# Mutating a minibinder against a macro domain-containing protein

The target is a macro domain-containing protein from Rotaria sp. Silwood2, possibly a single domain of it.

Target sequence: MLFKTDIIVICTLSKYLLDSVFAACGNSLKKLFDIKIKENPKTSVIDITTDGKIPSKVIYFIVWQPDSDSNLLYQSIPELLSTIIEKAINENYKSIAFSPIGCDHYGCSIKLIAQTFIRQVQEQIIKYPMKILFVIPSDRIDIYDEFYKQLNSFQQHEQNPIKKSVSITIEKGKIEIEQGDIIKQNVIIIINLK

Starting binder sequence: DEKNFKSLEIDSAEVLGKDGDELLVLANVTLKDADDEDFEQNVFIVLNFDPDEVIDDGDYVKATGRVRLRYSDDGVIAQATVLITSWVKLPN

Co-folded model of the target and the binder:
Amino acid sequence: MLFKTDIIVICTLSKYLLDSVFAACGNSLKKLFDIKIKENPKTSVIDITTDGKIPSKVIYFIVWQPDSDSNLLYQSIPELLSTIIEKAINENYKSIAFSPIGCDHYGCSIKLIAQTFIRQVQEQIIKYPMKILFVIPSDRIDIYDEFYKQLNSFQQHEQNPIKKSVSITIEKGKIEIEQGDIIKQNVIIIINLK
Amino acid sequence: DEKNFKSLEIDSAEVLGKDGDELLVLANVTLKDADDEDFEQNVFIVLNFDPDEVIDDGDYVKATGRVRLRYSDDGVIAQATVLITSWVKLPN
Repeated sequence: MLFKTDIIVICTLSKYLLDSVFAACGNSLKKLFDIKIKENPKTSVIDITTDGKIPSKVIYFIVWQPDSDSNLLYQSIPELLSTIIEKAINENYKSIAFSPIGCDHYGCSIKLIAQTFIRQVQEQIIKYPMKILFVIPSDRIDIYDEFYKQLNSFQQHEQNPIKKSVSITIEKGKIEIEQGDIIKQNVIIIINLK
Repeated sequence: DEKNFKSLEIDSAEVLGKDGDELLVLANVTLKDADDEDFEQNVFIVLNFDPDEVIDDGDYVKATGRVRLRYSDDGVIAQATVLITSWVKLPN
């Protein structure tokens, strides 16, 4: 199985994305999710091992209810990222895919959210090298452009115009921004030459 | 709730960017954990500012405010909430 990353992060506030995950993975994953919520209603993170129908080893579901005050949202996103990245490191994972959490929140600036995301991840992967991938829905060019601007400011950034991605390497870690669907496998056609 | 806020002085915070009347800054603050030991925490803060004010990326501000810490069940800090009451741009 070719995985996009070890971990895919799904925010439960995105009802459509959450429903898409359950549709792709089937009823058994949804039942397990419901059990884990019932067992710990105040949990902020639920982790479930995938059966390979989504391109990751595990899904981290973020049970997150940010303050309605948009100014406080900017403070909560870095704390969420820190928690998730630390959990992944403690569980010996090397790569995480995120959706652009918070970018559809009314009253928040996509520009400032992108700056917050990239700066927080940059500082953490210096300490704990890993690959962080941001997967931006293809119909959200506005979000992709703001994340791209953050990476474009680095002298060592790399672009892939065919894949619609940009990345930088920070010591032994990597940050990548990609247009696509976070729960779909990247289809790679390999002509097998003897 | 509001009773759990402690005073916070931010000697300097880096301006990361602005959008409209919002200014994003990053501060490294020293806080106390559940065992009363110092730890450092990066805090991202959005401030309201006058768009006519001259302030750009790489500038610094100082700020006064309050902070509330919420601990996870195992005593590890899970959330820091910062409320700023005043701030000024630092000279270059």

All structures and outcomes here are computed predictions, untested by experiment.

## Glycine 17 to glutamate, glutamate 22 to isoleucine, leucine 26 to histidine

What verdict would you give these mutations in binder strands 2 and 3?

Result: Unfavourable; predicted binding drops sharply. Originally, Glu22 hydrogen-bonds to target Tyr74, Leu26 rests against target Arg119, and Gly17 grazes target Leu112 and Gln115. The variant cannot be placed reliably, so its contacts are unknown. The starting binder remains the working design.

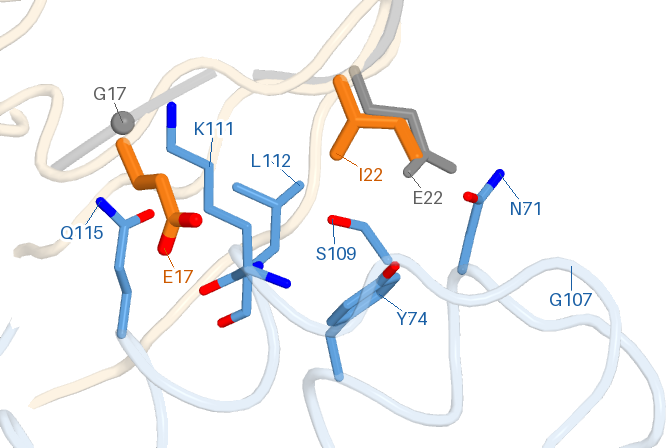
Glutamate 22 to isoleucine and glycine 17 to glutamate, overlaid on the earlier pose near target Tyr74 and Leu112, with old side chains gray, new ones orange and target residues blue. In every panel, a dashed line is a polar contact in that particular model; a bond that most other predictions lack is treated as absent in the text.

## Aspartate 19 to methionine, phenylalanine 44 to tyrosine, valine 46 to alanine

Do these changes in strands 2 and 4 compromise recognition of the target?

Result: Yes, predicted recognition is badly compromised, leaving no dependable pose. Methionine cannot reproduce Asp19's hydrogen bond to target Ser109, and alanine may cover target Tyr74 less well than Val46. The part played by binder Tyr44 cannot be separated out.

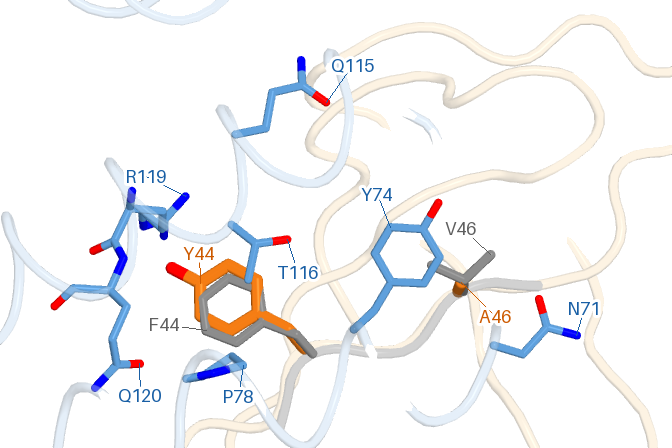
Phenylalanine 44 to tyrosine and valine 46 to alanine, overlaid on the earlier pose near target Tyr74 and Gln120.

## Glutamate 22 to leucine, leucine 24 to isoleucine, isoleucine 45 to tyrosine

Statement: these mutations in strands 3 and 4 would impair recognition. True?

Result: True, modelled recognition is severely impaired, and placement is uncertain. Isoleucine's earlier branching may disturb the fit Leu24 has against target Leu112, while tyrosine adds bulk where Ile45 brushes target Gln75.

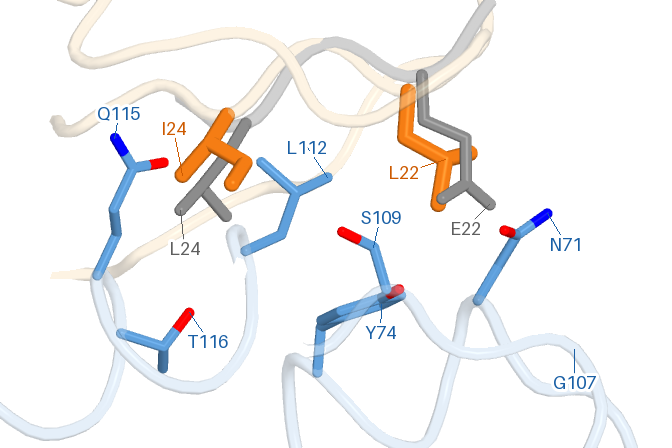
Glutamate 22 to leucine and leucine 24 to isoleucine, overlaid on the earlier pose near target Tyr74 and Leu112.

## Glutamate 14 to leucine, glutamate 22 to serine, valine 82 to threonine

Would these changes in strands 2, 3 and 6 help or hurt the interaction?

Result: Hurt, greatly, and the prediction yields no trustworthy pose. Leucine lacks the charge for Glu14's salt bridge with target Arg119. Val82 has a backbone hydrogen bond with target Gln75, whose fate with threonine is unknown.

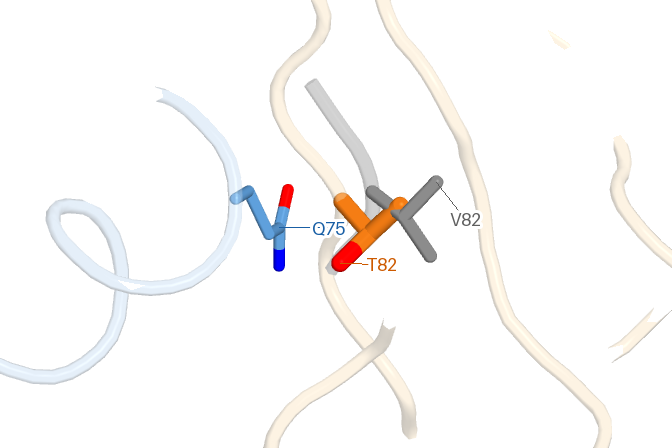
Valine 82 to threonine, overlaid on the earlier pose near target Gln75.

## Glutamate 14 to leucine, phenylalanine 44 to methionine, threonine 81 to valine

Do these mutations in strands 2, 4 and 6 cost us any binding?

Result: Yes, much predicted binding is lost, along with a reliable pose. Phe44 nestles among target Pro78, Thr116, Arg119 and Gln120, and flexible methionine may fill that space poorly. Losing Glu14's charge could also be responsible.

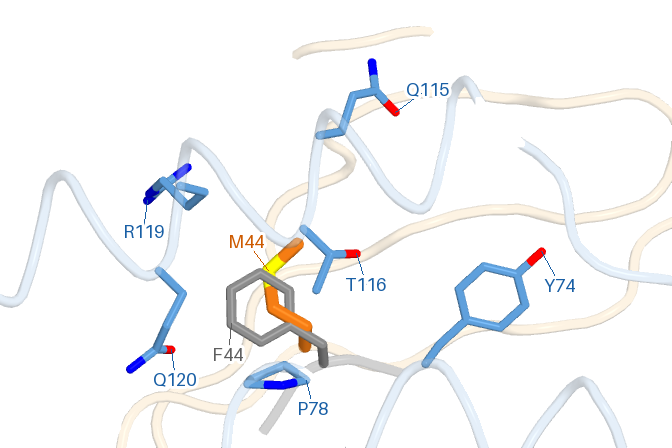
Phenylalanine 44 to methionine, overlaid on the earlier pose near target Pro78 and Arg119.

## Glutamate 14 to alanine, alanine 78 to aspartate, alanine 80 to glycine

What verdict would you give these changes in strands 2 and 6?

Result: Unfavourable; expected binding falls steeply, with no clear placement. Besides Glu14's lost charge, the new aspartate may repel nearby target Glu79. Glycine may also loosen the strand where Ala80 has a backbone hydrogen bond with that residue.

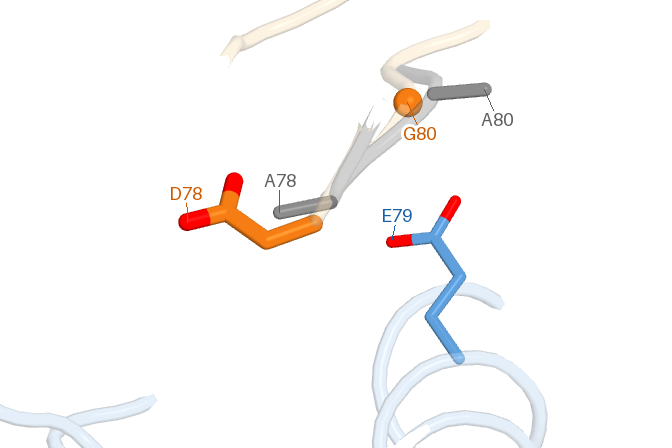
Alanine 80 to glycine and alanine 78 to aspartate, overlaid on the earlier pose near target Glu79.

## Glutamate 22 to histidine, asparagine 42 to arginine, phenylalanine 44 to tryptophan

Do these mutations in strands 3 and 4 compromise recognition?

Result: Yes, computed recognition suffers heavily. Asn42 originally hydrogen-bonds to target Glu123. The larger arginine and tryptophan may crowd this region, though the pose is too uncertain to tell. The working design is still the starting binder.

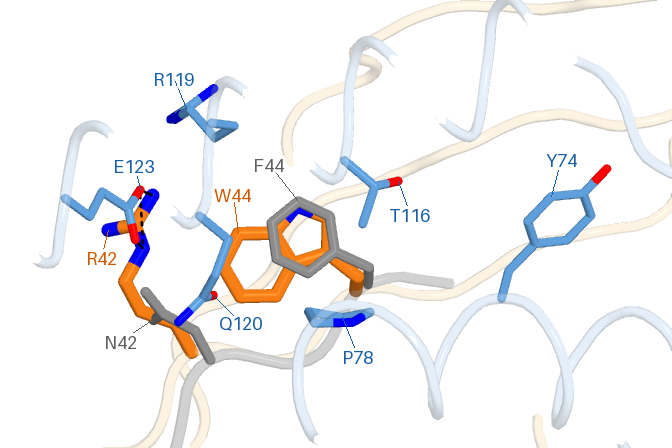
Phenylalanine 44 to tryptophan and asparagine 42 to arginine, with target Gln120 and Glu123.

## Glutamate 22 to glutamine, phenylalanine 44 to tyrosine, isoleucine 77 to lysine

Statement: these changes in strands 3 and 4 and a loop would impair recognition. True?

Result: Not true; predicted recognition improves, and this becomes the working design. Tyr44 keeps the ring packing and adds hydrogen bonds to target Gln120, including its backbone. Lys77 forms a salt bridge with target Glu86, where isoleucine had no lasting contact. Together, these gains apparently outweigh the hydrogen bonds lost between binder position 22 and target Tyr74, and between binder Ala80 and target Glu79.

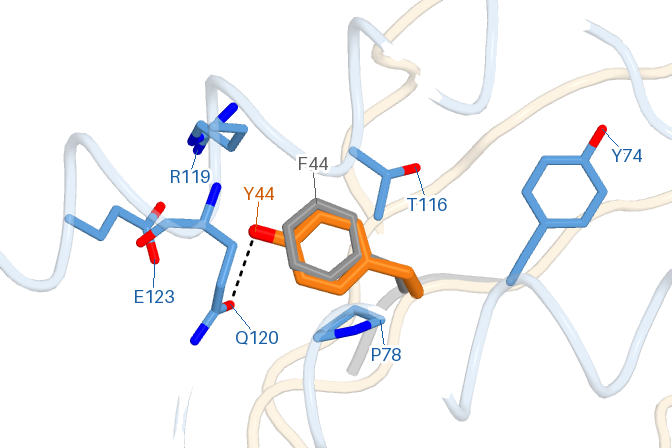
Phenylalanine 44 to tyrosine, with target Pro78, Arg119 and Gln120.

## Valine 43 to isoleucine, glutamate 53 to alanine, threonine 81 to serine

Would these mutations in strands 4 and 6 and a loop help or hurt?

Result: Neither, really; predicted binding is similar, and the working design stays. Ile43 lies against target Gln75 as valine did, Ser81 likewise only skims the target, and loop position 53 remains unengaged. Binder Leu83 gains contact with target Leu72, without evident benefit.

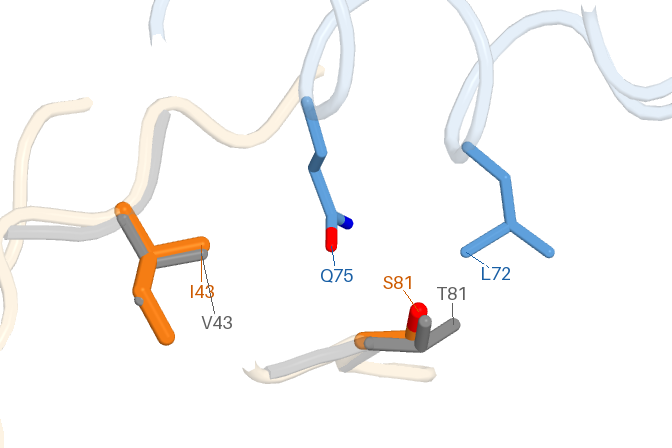
Threonine 81 to serine and valine 43 to isoleucine, with target Leu72 and Gln75.

## Glycine 17 to leucine, leucine 26 to methionine, lysine 77 to arginine

Do these changes in strands 2 and 3 and a loop cost us anything?

Result: Yes, modelled binding falls far, and placement becomes unreliable. Arginine retains the charge that pairs Lys77 with target Glu86, so bulk at binder position 17 or altered packing against target Arg119 seems a likelier cause.

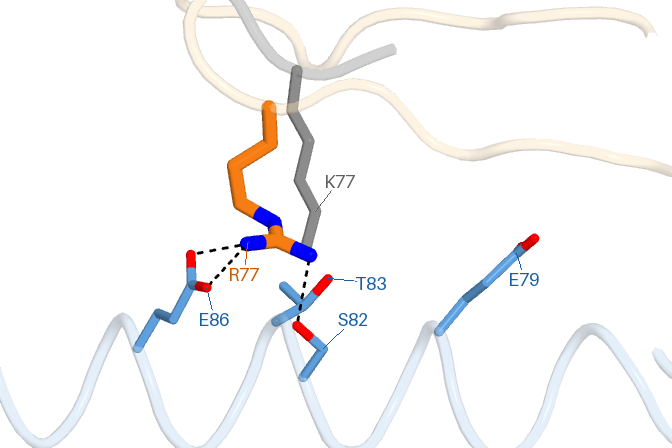
Lysine 77 to arginine, with target Ser82 and Glu86.

## Tyrosine 44 to phenylalanine, arginine 70 to lysine, alanine 80 to glycine

What verdict would you give these mutations in strands 4, 5 and 6?

Result: Neutral; predicted binding is about flat, and they are not kept. Phe44 retains the packing but loses the hydrogen bonds to target Gln120. Lys70 may compensate through a salt bridge with target Glu79, which arginine only grazed.

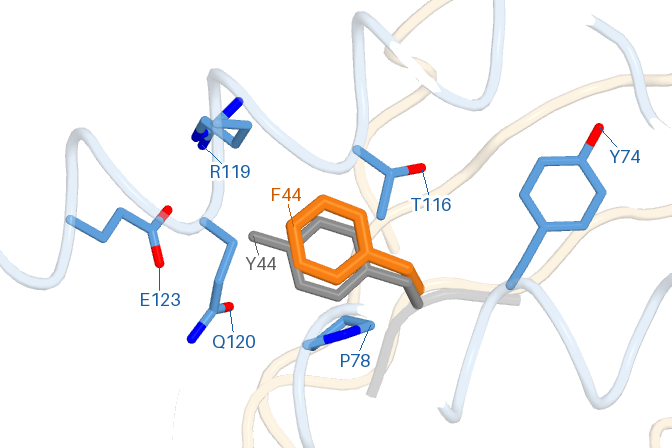
Tyrosine 44 to phenylalanine, with target Pro78 and Gln120.

## Glutamate 14 to glutamine, tyrosine 44 to serine, alanine 80 to glutamine

Do these changes in strands 2, 4 and 6 compromise recognition?

Result: Yes, predicted recognition is compromised. Neutral Gln14 loses the salt bridge with target Arg119, and small Ser44 gives up the ring's packing and hydrogen bonds. New bonds from binder Gln22 to target Asn71 and Tyr74 apparently cannot compensate.

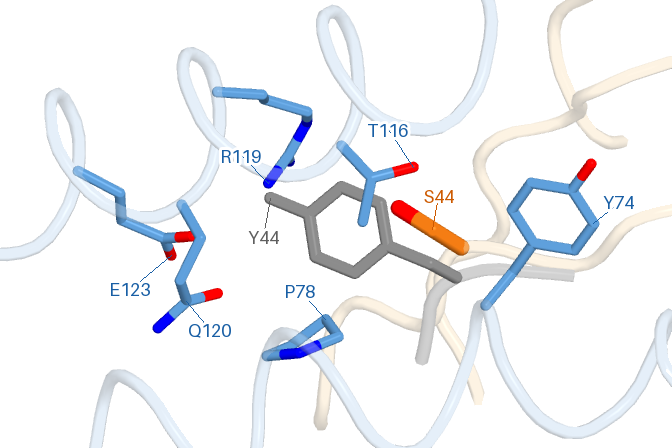
Tyrosine 44 to serine, with target Pro78, Arg119 and Gln120.

## Glutamate 14 to aspartate, lysine 18 to arginine, leucine 24 to methionine

Statement: these mutations in strands 2 and 3 would impair recognition. True?

Result: True, computed recognition weakens. Asp14 keeps the charge but loses target Arg119, probably because it is shorter. Arg18 preserves the backbone hydrogen bond with target Lys111, and Met24 adds contact with target Tyr74, but binder Leu26 and Asn42 lose contacts.

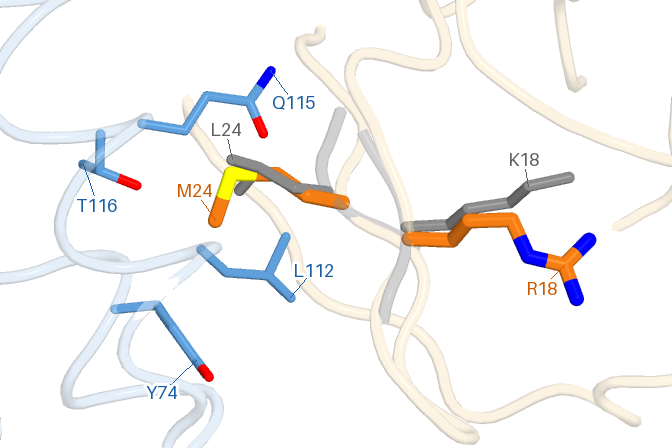
Leucine 24 to methionine and lysine 18 to arginine, with target Tyr74 and Leu112.

## Valine 43 to asparagine, valine 46 to methionine, valine 82 to glutamine

Would these changes in strands 4 and 6 help or hurt?

Result: Hurt, according to the prediction. Met46 reaches target Asn71 as well as Tyr74, but Gln82 loses the backbone hydrogen bond with target Gln75. Valine favours strands, so replacing it may also unsettle the sheet.

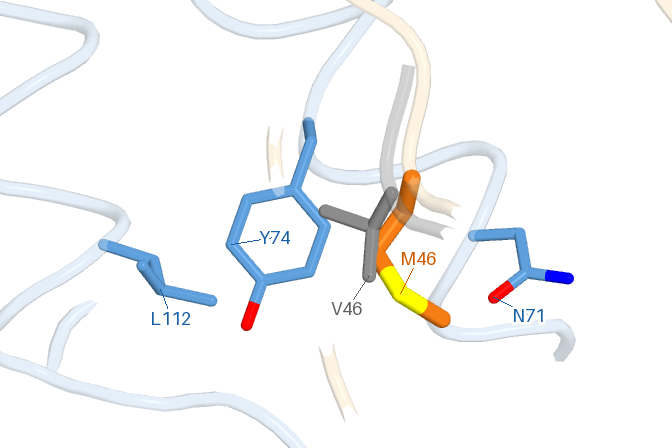
Valine 46 to methionine, with target Asn71 and Tyr74.

## Glycine 17 to leucine, leucine 24 to phenylalanine, glutamine 79 to arginine

Do these mutations in strands 2, 3 and 6 cost us any binding?

Result: Yes, the predicted loss is large, with no convincing pose. Binder Gly17 and Leu24 adjoin target Leu112, so enlarging them may cause crowding. The effect of arginine, where Gln79 meets target Glu79, is unresolved.

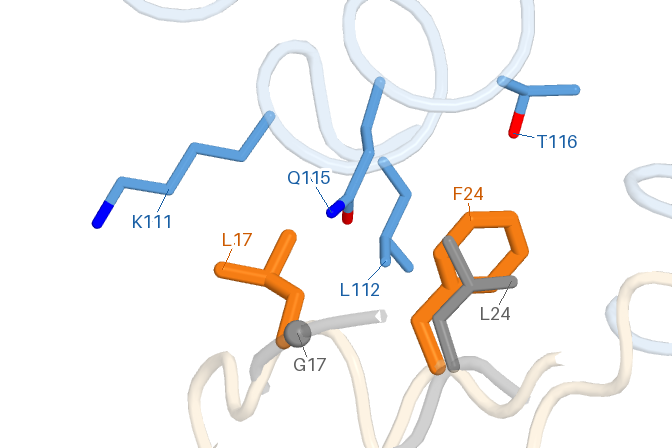
Leucine 24 to phenylalanine and glycine 17 to leucine, with target Leu112 and Gln115.

## Valine 43 to isoleucine, valine 76 to lysine, glutamine 79 to phenylalanine

What verdict would you give these changes in strands 4 and 6 and a loop?

Result: Favourable; predicted binding goes up, making this the working design. Ile43 and Phe79 keep their predecessors' contacts with target Gln75 and Glu79, while Lys76 finds no stable partner. Binder Asn42 gains a hydrogen bond to target Gln120, and binder Tyr44 now also meets target Tyr74. This suggests better seating, though no single mutation can be credited.

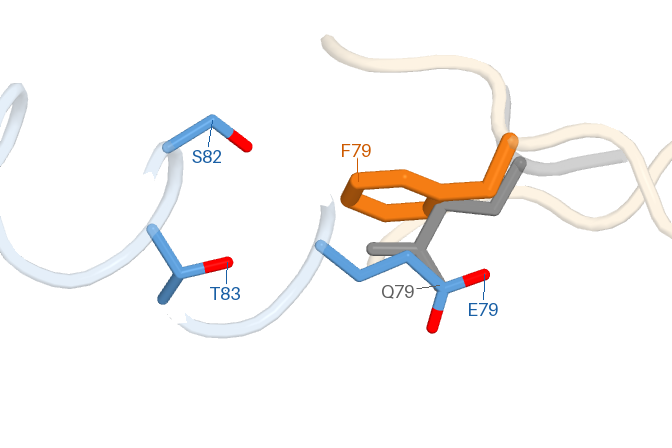
Glutamine 79 to phenylalanine, with target Glu79, Ser82 and Thr83.

## Aspartate 19 to leucine, phenylalanine 79 to tyrosine, valine 82 to glycine

Do these mutations in strands 2 and 6 compromise recognition?

Result: Yes, modelled recognition is far poorer, and the pose is doubtful. Leucine cannot supply Asp19's hydrogen bond to target Ser109, and glycine may loosen the backbone facing target Gln75. The effect of Tyr79's added hydroxyl is unknown.

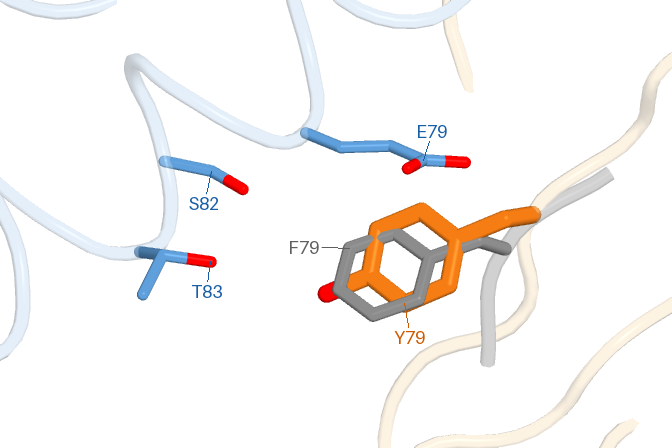
Phenylalanine 79 to tyrosine, overlaid on the earlier pose near target Glu79.

## Tyrosine 44 to phenylalanine, aspartate 56 to glutamate, lysine 77 to isoleucine

Statement: these changes in strand 4 and the loops would impair recognition. True?

Result: True, predicted recognition declines. Phe44 loses the hydrogen bonds to target Gln120. Ile77 touches target Glu86 but forfeits lysine's salt bridge there and its hydrogen bond to target Ser82. Binder position 56 stays unengaged, so these polar losses are the likelier explanation.

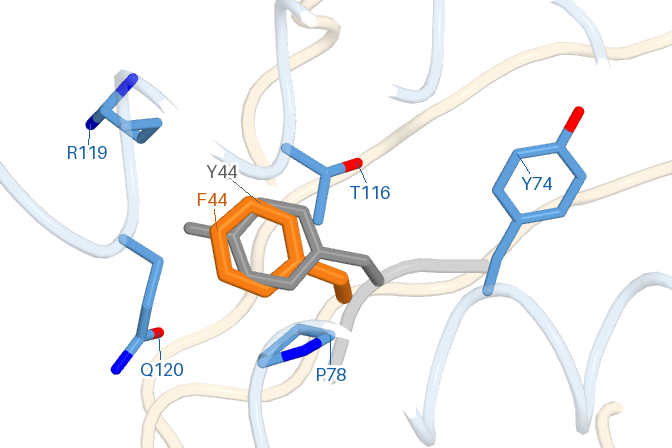
Tyrosine 44 to phenylalanine, with target Tyr74 and Gln120.

## Which design comes out best?

The best design combines glutamate 22 to glutamine, phenylalanine 44 to tyrosine and isoleucine 77 to lysine with valine 43 to isoleucine, valine 76 to lysine and glutamine 79 to phenylalanine. It is predicted to bind far better than the start, with a confidently modelled interface.

Final binder sequence: DEKNFKSLEIDSAEVLGKDGDQLLVLANVTLKDADDEDFEQNIYIVLNFDPDEVIDDGDYVKATGRVRLRYSDDGKKAFATVLITSWVKLPN

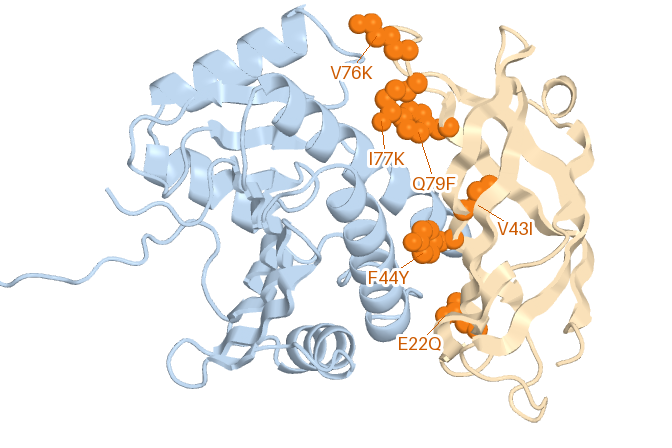
The final complex, with the target pale blue, the binder pale orange and the mutated side chains as orange spheres.

## What does this target want from a binder?

The predictions favour an aromatic ring at binder position 44, set among target Tyr74, Pro78, Thr116, Arg119 and Gln120. Tyrosine adds hydrogen bonds, although phenylalanine holds level in one combination. They also favour complementary charges with enough reach: binder Glu14 for target Arg119, Lys77 for target Glu86, and a basic residue at position 70 for target Glu79.

Around these, binder Leu24, Leu26, Ile43, Val46 and Phe79 supply nonpolar packing, and Asp19 hydrogen-bonds to target Ser109. Binder Leu16, Lys18 and Val82 take part in backbone hydrogen bonds.

Because mutations come in groups, each warning is an inference. The predictions discourage shortening or neutralising binder Glu14, enlarging Gly17, making Asp19 nonpolar, replacing Leu24 or Val82, and putting serine, methionine or tryptophan at position 44.